The target was a STAS domain-containing protein from Streptomyces.

Target sequence: MTVPPFDSHAVTYLGAARVTLVGELDLDTAPCVWKSVAACLAEQPKSLRLDLTDVCFCDCAGVNALLGARRSVLRAGVELVVEGIGPQLARLLDLIGASDILLEGHVAVATVPARLG

Starting minibinder: PREKNIAFLEDFLKQAFEALAKHPEDKDFLRRTIGFLQLLIDILKAGEPEHAEVFYMSTKKFKEMYKENRKLFEKYFPKEIVKGLEDFFKEVLN

Co-folded model of the target and the binder:
């Protein structure tokens, strides 16, 4: 058994919050994400970093959890940075049209040339 | 409109959760269905224009899943839900 148990860990230091997700992000684990983000937002941070580096699986319910978390953070006036999006998640985000929304705060945006064959 | 679609999708979601509790043999199918329903419901409730593309594309993917799994939808959901889902796809995707 090599899949880690799901974990959602939140830390706030000097107004910078970090939420680290580990394991499978799906229907069962989505509430843990919202709970961790809400706890961070209650401290009124200036920024929140959502670290997905150790997320090994994500489905549509997981994407919904990420969009909901993003919505809550942005409505609170908090800067959001999403990091650690791996290839599987990036492909899923592209398939459902969520790439631009979730990646806009993740990396410096490179203008992608419209090479459509 | 939006309120009617939310009510339909929430009823569908309730029935999908009930089916999941009773039928672990098709949990992957039921969990995927629930994931789509929750995503679409939450986008509609939020009413954020920037999520319009996500709503459209996710509905399109959900329709693809529906076409690939028609028998499972008919197995677990009454004809009214299946017909309502087909109507929903037509409304959103034209």
């Amino acid at each position: 058994m090599t899949v880690p148990p799901f974990d959602s860990h939140a830390v706030t230091y000097l107004g910078a919050a970090r939420v680290t997700l580990v394991g499978e992000l799906d229907l069962d684990t989505a509430p843990c994400v919202w709970k961790s983000v809400a706890a961070c937002l209650a401290e009124q941070p200036k920024s929140l970093r959502l670290d997905l580096t150790d997320v090994c699986f994500c489905d549509c319910a997981g994407v919904n959890a990420l969009l909901g978390a993003r919505r809550s953070v942005l409505r609170a006036g908090v800067e959001l940075v999403v990091e650690g999006i791996g290839p599987q998640l990036a492909r899923l985000l592209d398939l459902i049209g969520a790439s631009d929304i979730l990646l806009e705060g993740h990396v410096a945006v490179a203008t992608v040339p419209a090479r459509l064959g | 409109p939006r309120e009617k679609n939310i009510a339909f999708l929430e009823d569908f979601l309730k029935q999908a959760f009930e089916a999941l509790a009773k039928h672990p043999e098709d949990k992957d199918f039921l969990r995927r269905t629930i994931g789509f329903l929750q995503l679409l419901i939450d986008i509609l409730k939020a009413g954020e224009p920037e999520h319009a593309e996500v709503f459209y594309m996710s509905t399109k993917k959900f329709k693809e899943m529906y076409k690939e799994n028609r028998k499972l939808f008919e197995k677990y959901f009454p004809k009214e839900i299946v017909k309502g889902l087909e109507d929903f796809f037509k409304e959103v995707l034209n």

Every structure and outcome described here reflects how a prediction model saw the interface, and none was measured at the bench.

## Mutant 1: E48Q

The first swap turned E48, in a binder loop, into its neutral amide. The model could not dock the starting design with confidence, so the glutamate had no assignable partner. E48Q came out behind in the prediction. It had no dependable pose either, which left the cost of losing the charge unexplained, and the start remained the current lead.

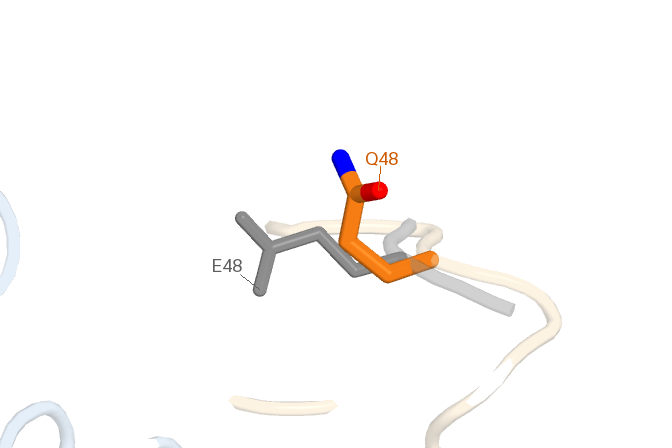
E48Q, with the old side chain in gray overlaid on the new in orange; target residues, blue in these close-ups, are too distant to appear here. The close-ups each come from a single predicted structure, whose polar contacts are dashed; the text counts only contacts that most of the models share.

## Mutant 2: L20M

In the binder's first helix, L20M traded a branched hydrophobic residue, whose contacts were unknown, for a more flexible one. The swap was expected to hurt. Docking stayed uncertain, so no contact could account for the result.

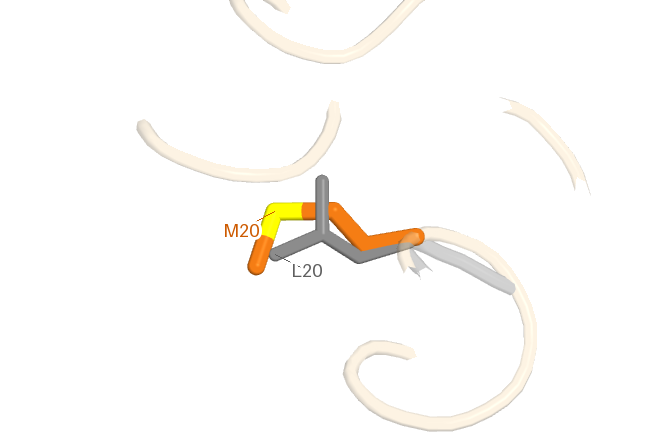
L20M, with the old binder overlaid on the new pose and no target residue near enough to draw.

## Mutant 3: I34M and L39Q

Two aliphatic residues of binder helix 2, neither with a defined partner, changed together through I34M and L39Q. The pair was predicted to diminish binding. The binder still lacked a settled position. A polar glutamine may have weakened a hydrophobic face, but its effect could not be separated from that of the methionine.

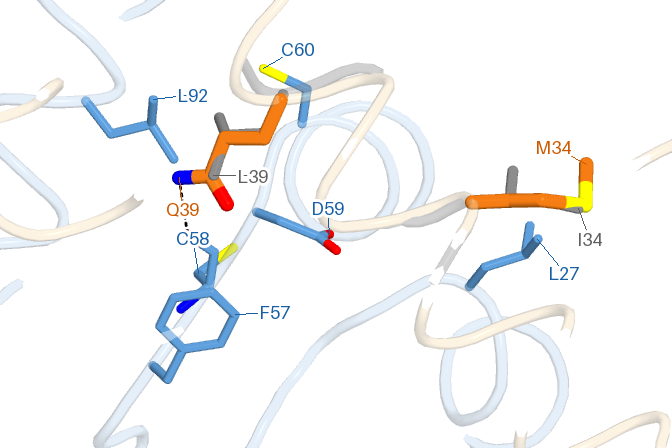
L39Q and I34M, with the old binder overlaid on the new pose, beside target L27, F57, C58, D59, C60 and L92.

## Mutant 4: R31I

R31I replaced a long, positive side chain on binder helix 2 with a compact hydrophobic one. What the arginine touched in the start could not be read. By the model, this mutant was less likely to bind. The charge may have been useful, although there was no reliable complex in which to check.

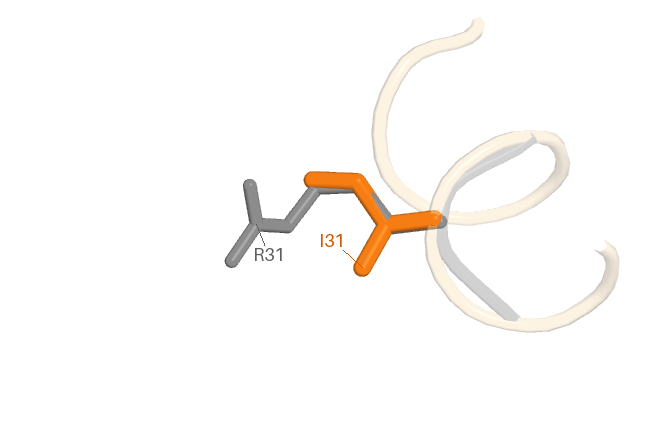
R31I, with the old binder superposed on the new pose and no target residue in drawing range.

## Mutant 5: V54R

On binder helix 3, V54R put a large, charged residue in place of a small valine with no established contacts. It fell behind the start in the prediction. Either bulk or charge could have been responsible, and the uncertain pose did not distinguish them.

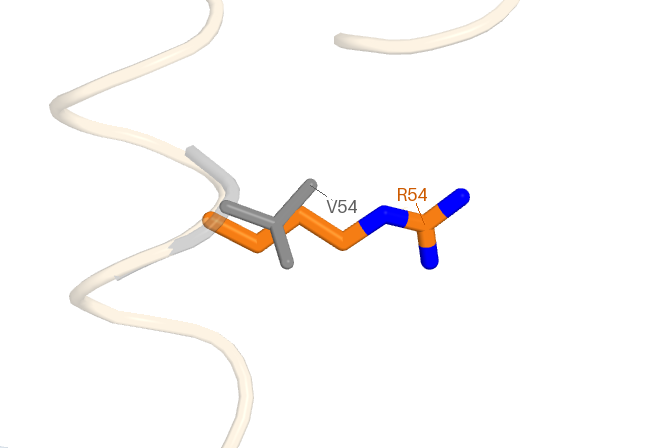
V54R, with the old binder laid over the new pose and no target residue close by.

## Mutant 6: S58I

One turn along the same helix, S58I exchanged a small hydroxyl-bearing residue, its partners also undefined, for a branched hydrocarbon. The model expected this to hurt. The added hydrophobic surface brought no convincing docking, and the cause of the decline stayed open.

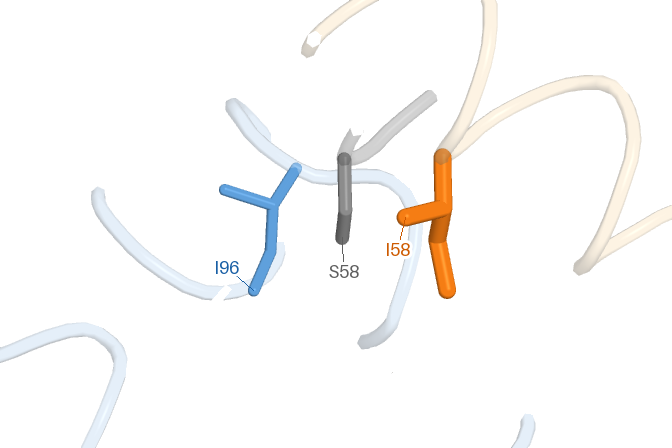
The binder's S58I swap beside target I96.

## Mutant 7: E48Y

E48Y placed an aromatic ring in the binder loop, where the glutamate's role was still unknown. Binding was predicted to diminish relative to the start. No trustworthy contacts emerged, though tyrosine shared one feature with the earlier glutamine: it could form hydrogen bonds but carried no negative charge.

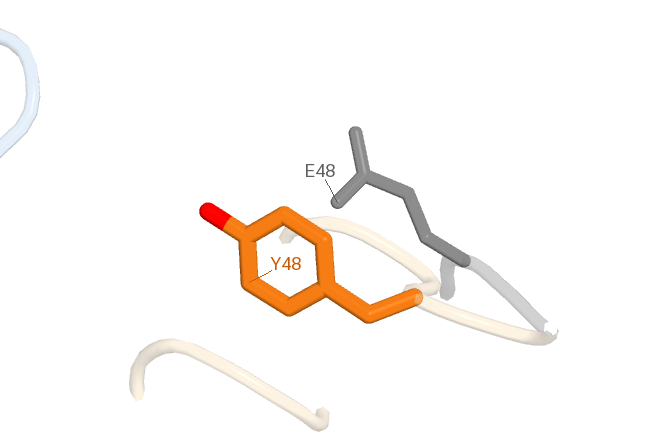
E48Y, with the old binder overlaid on the new pose and no target residue near enough to show.

## Mutant 8: E48F

The same unplaced binder glutamate became phenylalanine in E48F. This mutant also came out behind in the prediction, again without a secure pose. Three different neutral replacements had now fared worse than the acid, suggesting that the charge itself mattered.

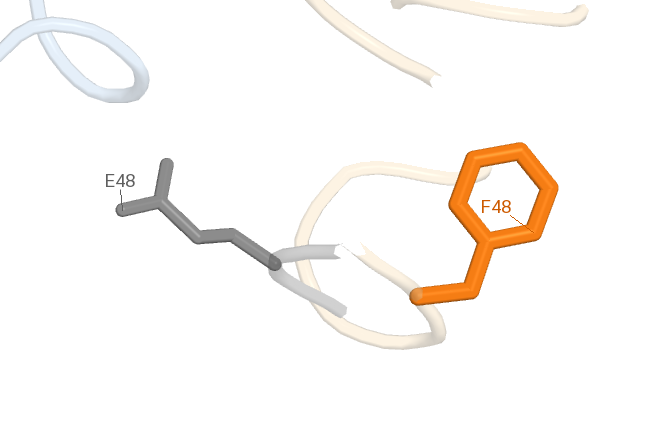
E48F, with the old binder superposed on the new pose and the target out of drawing range.

## Mutant 9: F36L and L39F

F36L and L39F effectively moved an aromatic ring one turn along binder helix 2, between positions with no assigned contacts. The rearranged binder was less likely to bind, by the model. Its placement remained doubtful, but since the composition was unchanged, the location of the bulk presumably made the difference.

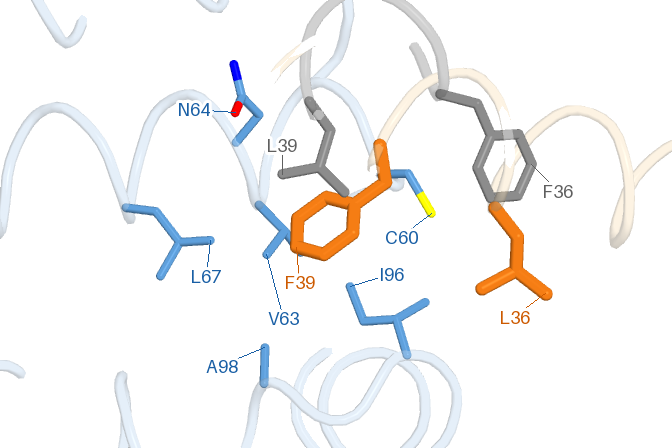
L39F and F36L with target C60, V63, N64, L67, I96 and A98.

## Mutant 10: L39S and M57W

L39S shortened a side chain on binder helix 2, while M57W enlarged one on helix 3. Neither original residue had a known partner. Together the swaps were expected to hurt, and the start stayed the current lead. With docking unresolved, the contacts offered no explanation.

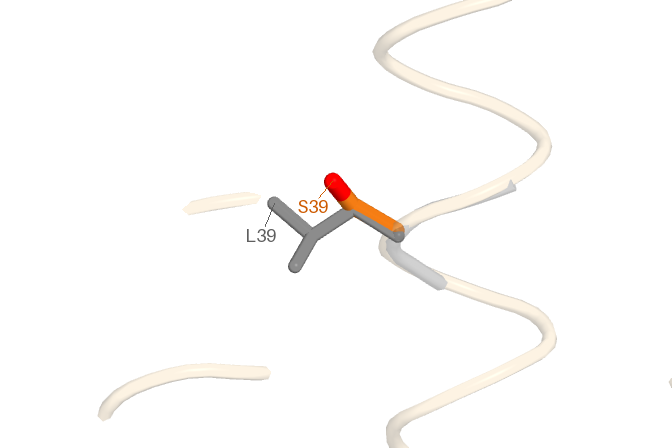
L39S, with the old binder laid over the new pose and no target residue close enough to draw.

## Mutant 11: E53K

E53K reversed a charge on binder helix 3, where the glutamate's contacts could not be assigned. This swap was predicted to boost binding greatly, and the mutant became the current lead.

The binder now took up a well-defined position, with K53 lying against target G97 and forming a salt bridge to target D100. A glutamate in that spot would have faced another acid, so the swap probably turned repulsion into attraction. One mismatched charge may have been enough to keep an otherwise compatible surface from settling. K53 was carried forward.

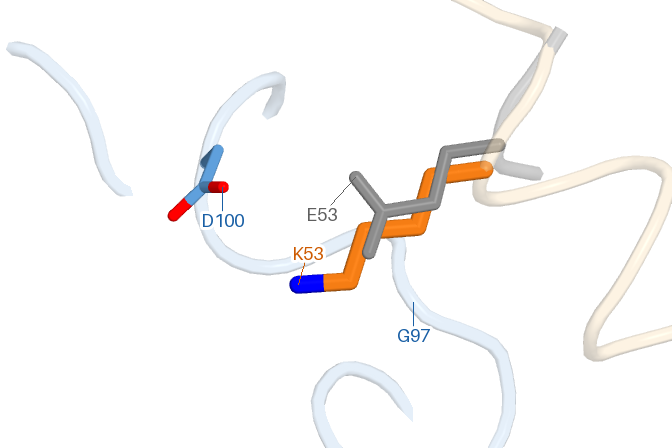
E53K with target G97 and D100.

## Mutant 12: G35Q

G35Q added a side chain on binder helix 2, where the glycine of the current lead just grazed target C60 and A61. The mutant came out far behind in the prediction, and the defined pose was lost. The glycine's light contact probably reflected a close approach of the helix to the target, with no room for glutamine. A residue can matter for the space it leaves.

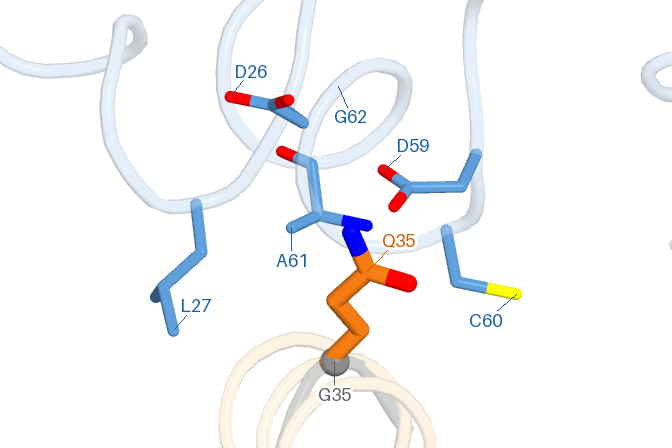
G35Q, overlaid on the earlier design's pose, with target D26, L27, D59, C60, A61 and G62.

## Mutant 13: V54Y

Binder V54 rested against target A98 in the current lead, and V54Y replaced it with a large aromatic residue. By the model, binding became much less likely. The binder could no longer be placed reliably. Tyrosine and the earlier arginine differ in chemistry but are both much bigger than valine, so limited space was the simplest reading of both results.

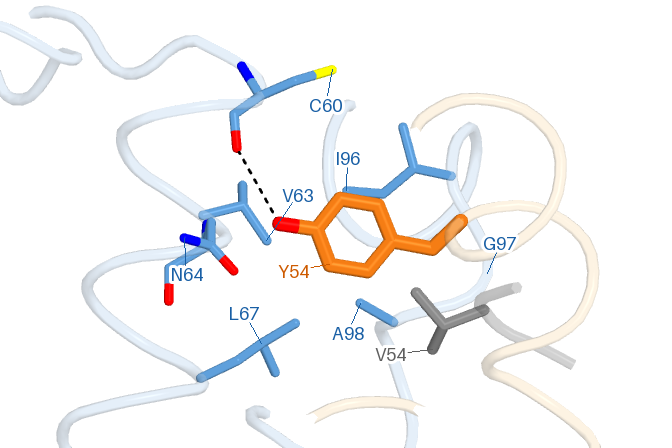
V54Y with target C60, V63, N64, L67, I96, G97 and A98.

## Mutant 14: F36M and K61A

F36M altered a binder helix 2 residue that sat against target C60. Alongside it, K61A trimmed a helix 3 lysine that only brushed target L95 and I96. The combination was expected to help, and both swaps joined K53 in the current lead.

Binder M36 kept the packing against target C60, while binder A61 retained a faint contact with target L95 alone. Flexible methionine may have fitted the cysteine better than a rigid ring did. Alternatively, alanine may have stabilized the helix and removed a charge from beside a hydrophobic patch. Neither swap was tested alone, so the credit belonged to the pair.

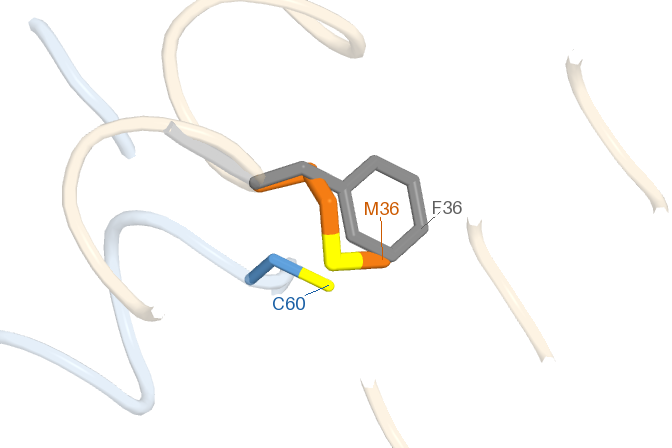
F36M beside target C60.

## Mutant 15: E48R and S58A

E48R reversed the charge of the binder loop residue that lay against target R71 and formed a salt bridge with it. S58A removed the hydroxyl from a binder serine that skimmed target I96. The two swaps were predicted to diminish binding sharply, and no dependable pose survived.

An arginine facing target R71 would probably be repelled, which fitted the poorer showing of glutamine, tyrosine and phenylalanine at binder position 48. The serine swap could have contributed too, particularly as S58I had also fallen behind.

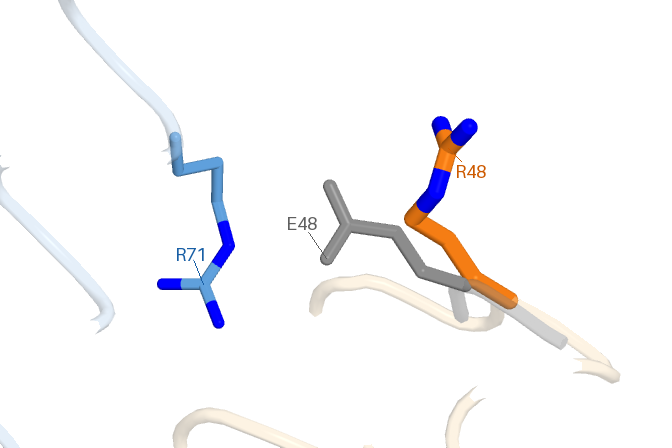
E48R, overlaid on the earlier design's pose, beside target R71.

## Mutant 16: L39R and M57S

Binder L39 leaned on target N64, and binder M57 lay across target I96 and G97. L39R and M57S made the first charged and the second small and polar. In the prediction, this mutant finished far behind the current lead.

Its docking became uncertain, plausibly because both helices lost nonpolar packing at once. Every mutant that altered either position had fared worse, but each carried two swaps, so the individual costs remained unknown.

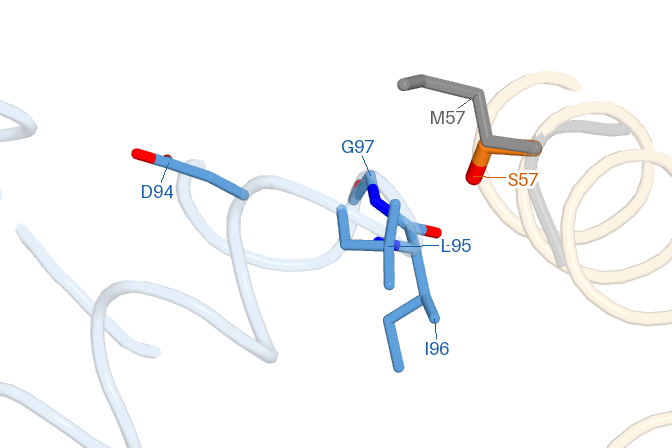
M57S, overlaid on the earlier design's pose, with target D94, L95, I96 and G97.

## Mutant 17: K53H and A61Q

On binder helix 3, K53H replaced the lysine that touched target G97 and paired with target D100, while A61Q lengthened the alanine at the edge of target L95. Predicted binding was essentially unchanged, and the current lead kept K53 and A61.

Binder H53 still met target G97 but made no salt bridge, whereas binder Q61 packed more fully against target L95. A loss and a gain may have cancelled. It was also possible that much of the benefit of E53K had come from removing the acid, an advantage that a mostly neutral histidine would preserve.

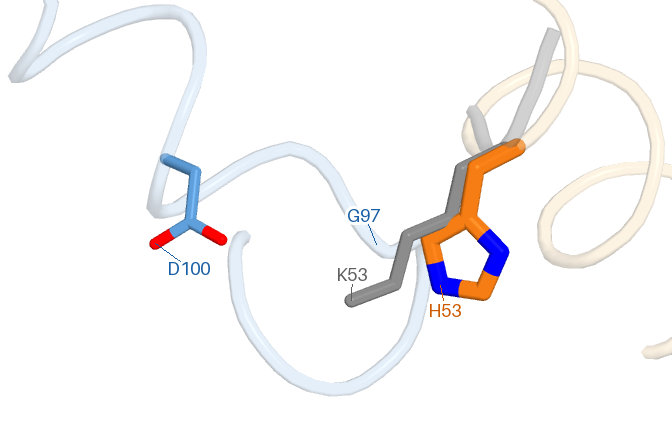
K53H with target G97 and D100.

## Mutant 18: H51E

H51E introduced an acid near the start of binder helix 3, where the histidine had been in contact with target I101. The mutant came out ahead in the prediction and became the current lead.

Binder E51 formed a salt bridge with target R71, and the neighbouring contacts shifted. Binder E48 gave up its own bridge to that arginine, and binder E50 took over the packing against target I101. An extra negative charge probably suited this stretch of target helix, which presents R70, R71 and R75 close together.

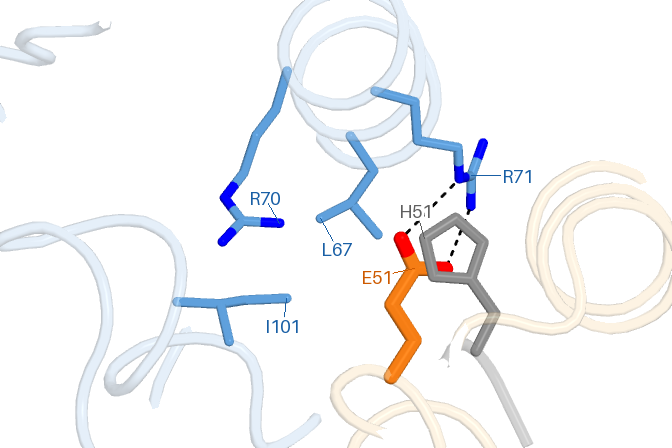
H51E with target L67, R70, R71 and I101.

## Mutant 19: E91D

E91D shortened an acidic side chain on binder helix 4 that made no persistent contact with the target. The swap was expected neither to help nor to hurt, and it was not kept. The aspartate likewise found no lasting partner, as seemed reasonable for a conservative change outside the interface.

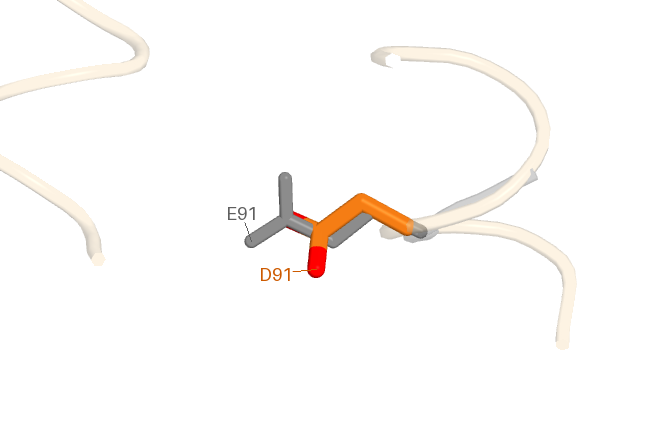
E91D, with the old binder overlaid on the new pose and no target residue near enough to draw.

## The final design and the target's preferences

The best design overall was mutant 18, which carried F36M, H51E, E53K and K61A. It came out far ahead of the start in the prediction, with a confidently modelled interface.

Final sequence: PREKNIAFLEDFLKQAFEALAKHPEDKDFLRRTIGMLQLLIDILKAGEPEEAKVFYMSTKAFKEMYKENRKLFEKYFPKEIVKGLEDFFKEVLN

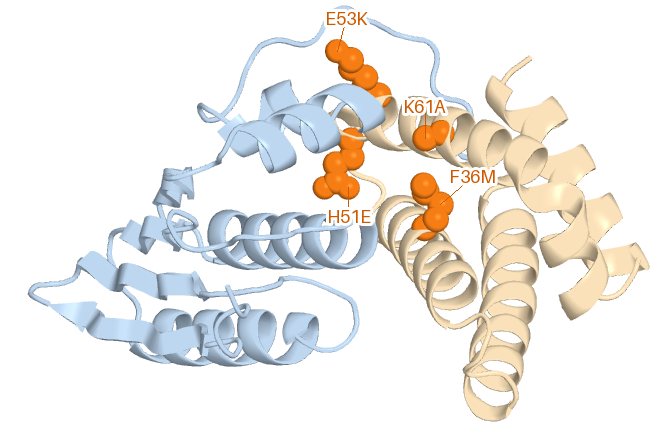
The whole final complex, with the target in pale blue, the binder in pale orange and side chains that differ from the start as orange spheres.

The predictions favored an interface carried by binder helices 2 and 3 and the loop between them, with charges matched to each patch of the target. Positive side chains suited the acidic sites: binder R31 bridged to target D26 and D28, and binder K53 to target D100, although histidine was tolerated at 53 alongside A61Q. Acids suited the arginine cluster, where binder E48, E50 and E51 paired in the final design with target R75, R70 and R71, respectively.

Between those charged patches, the model preferred small to medium nonpolar side chains. On helix 2, binder I34 met target L27, binder M36 and L39 covered target C60, and binder A46 lay against target R71. Target N64 received packing from binder L39 and a hydrogen bond from binder D42. On helix 3, binder V54 fitted against target A98, and binder M57 against target I96 and G97.

The clearest things to avoid in the binder, by these predictions, were an acid at 53, large side chains at 35 or 54, and loss of the charge at 31 or 48. Isoleucine at 58 and methionine at 20 were also disfavored, for reasons the contacts did not reveal. Keeping L39 and M57 looked prudent as well, though that evidence came only from paired swaps.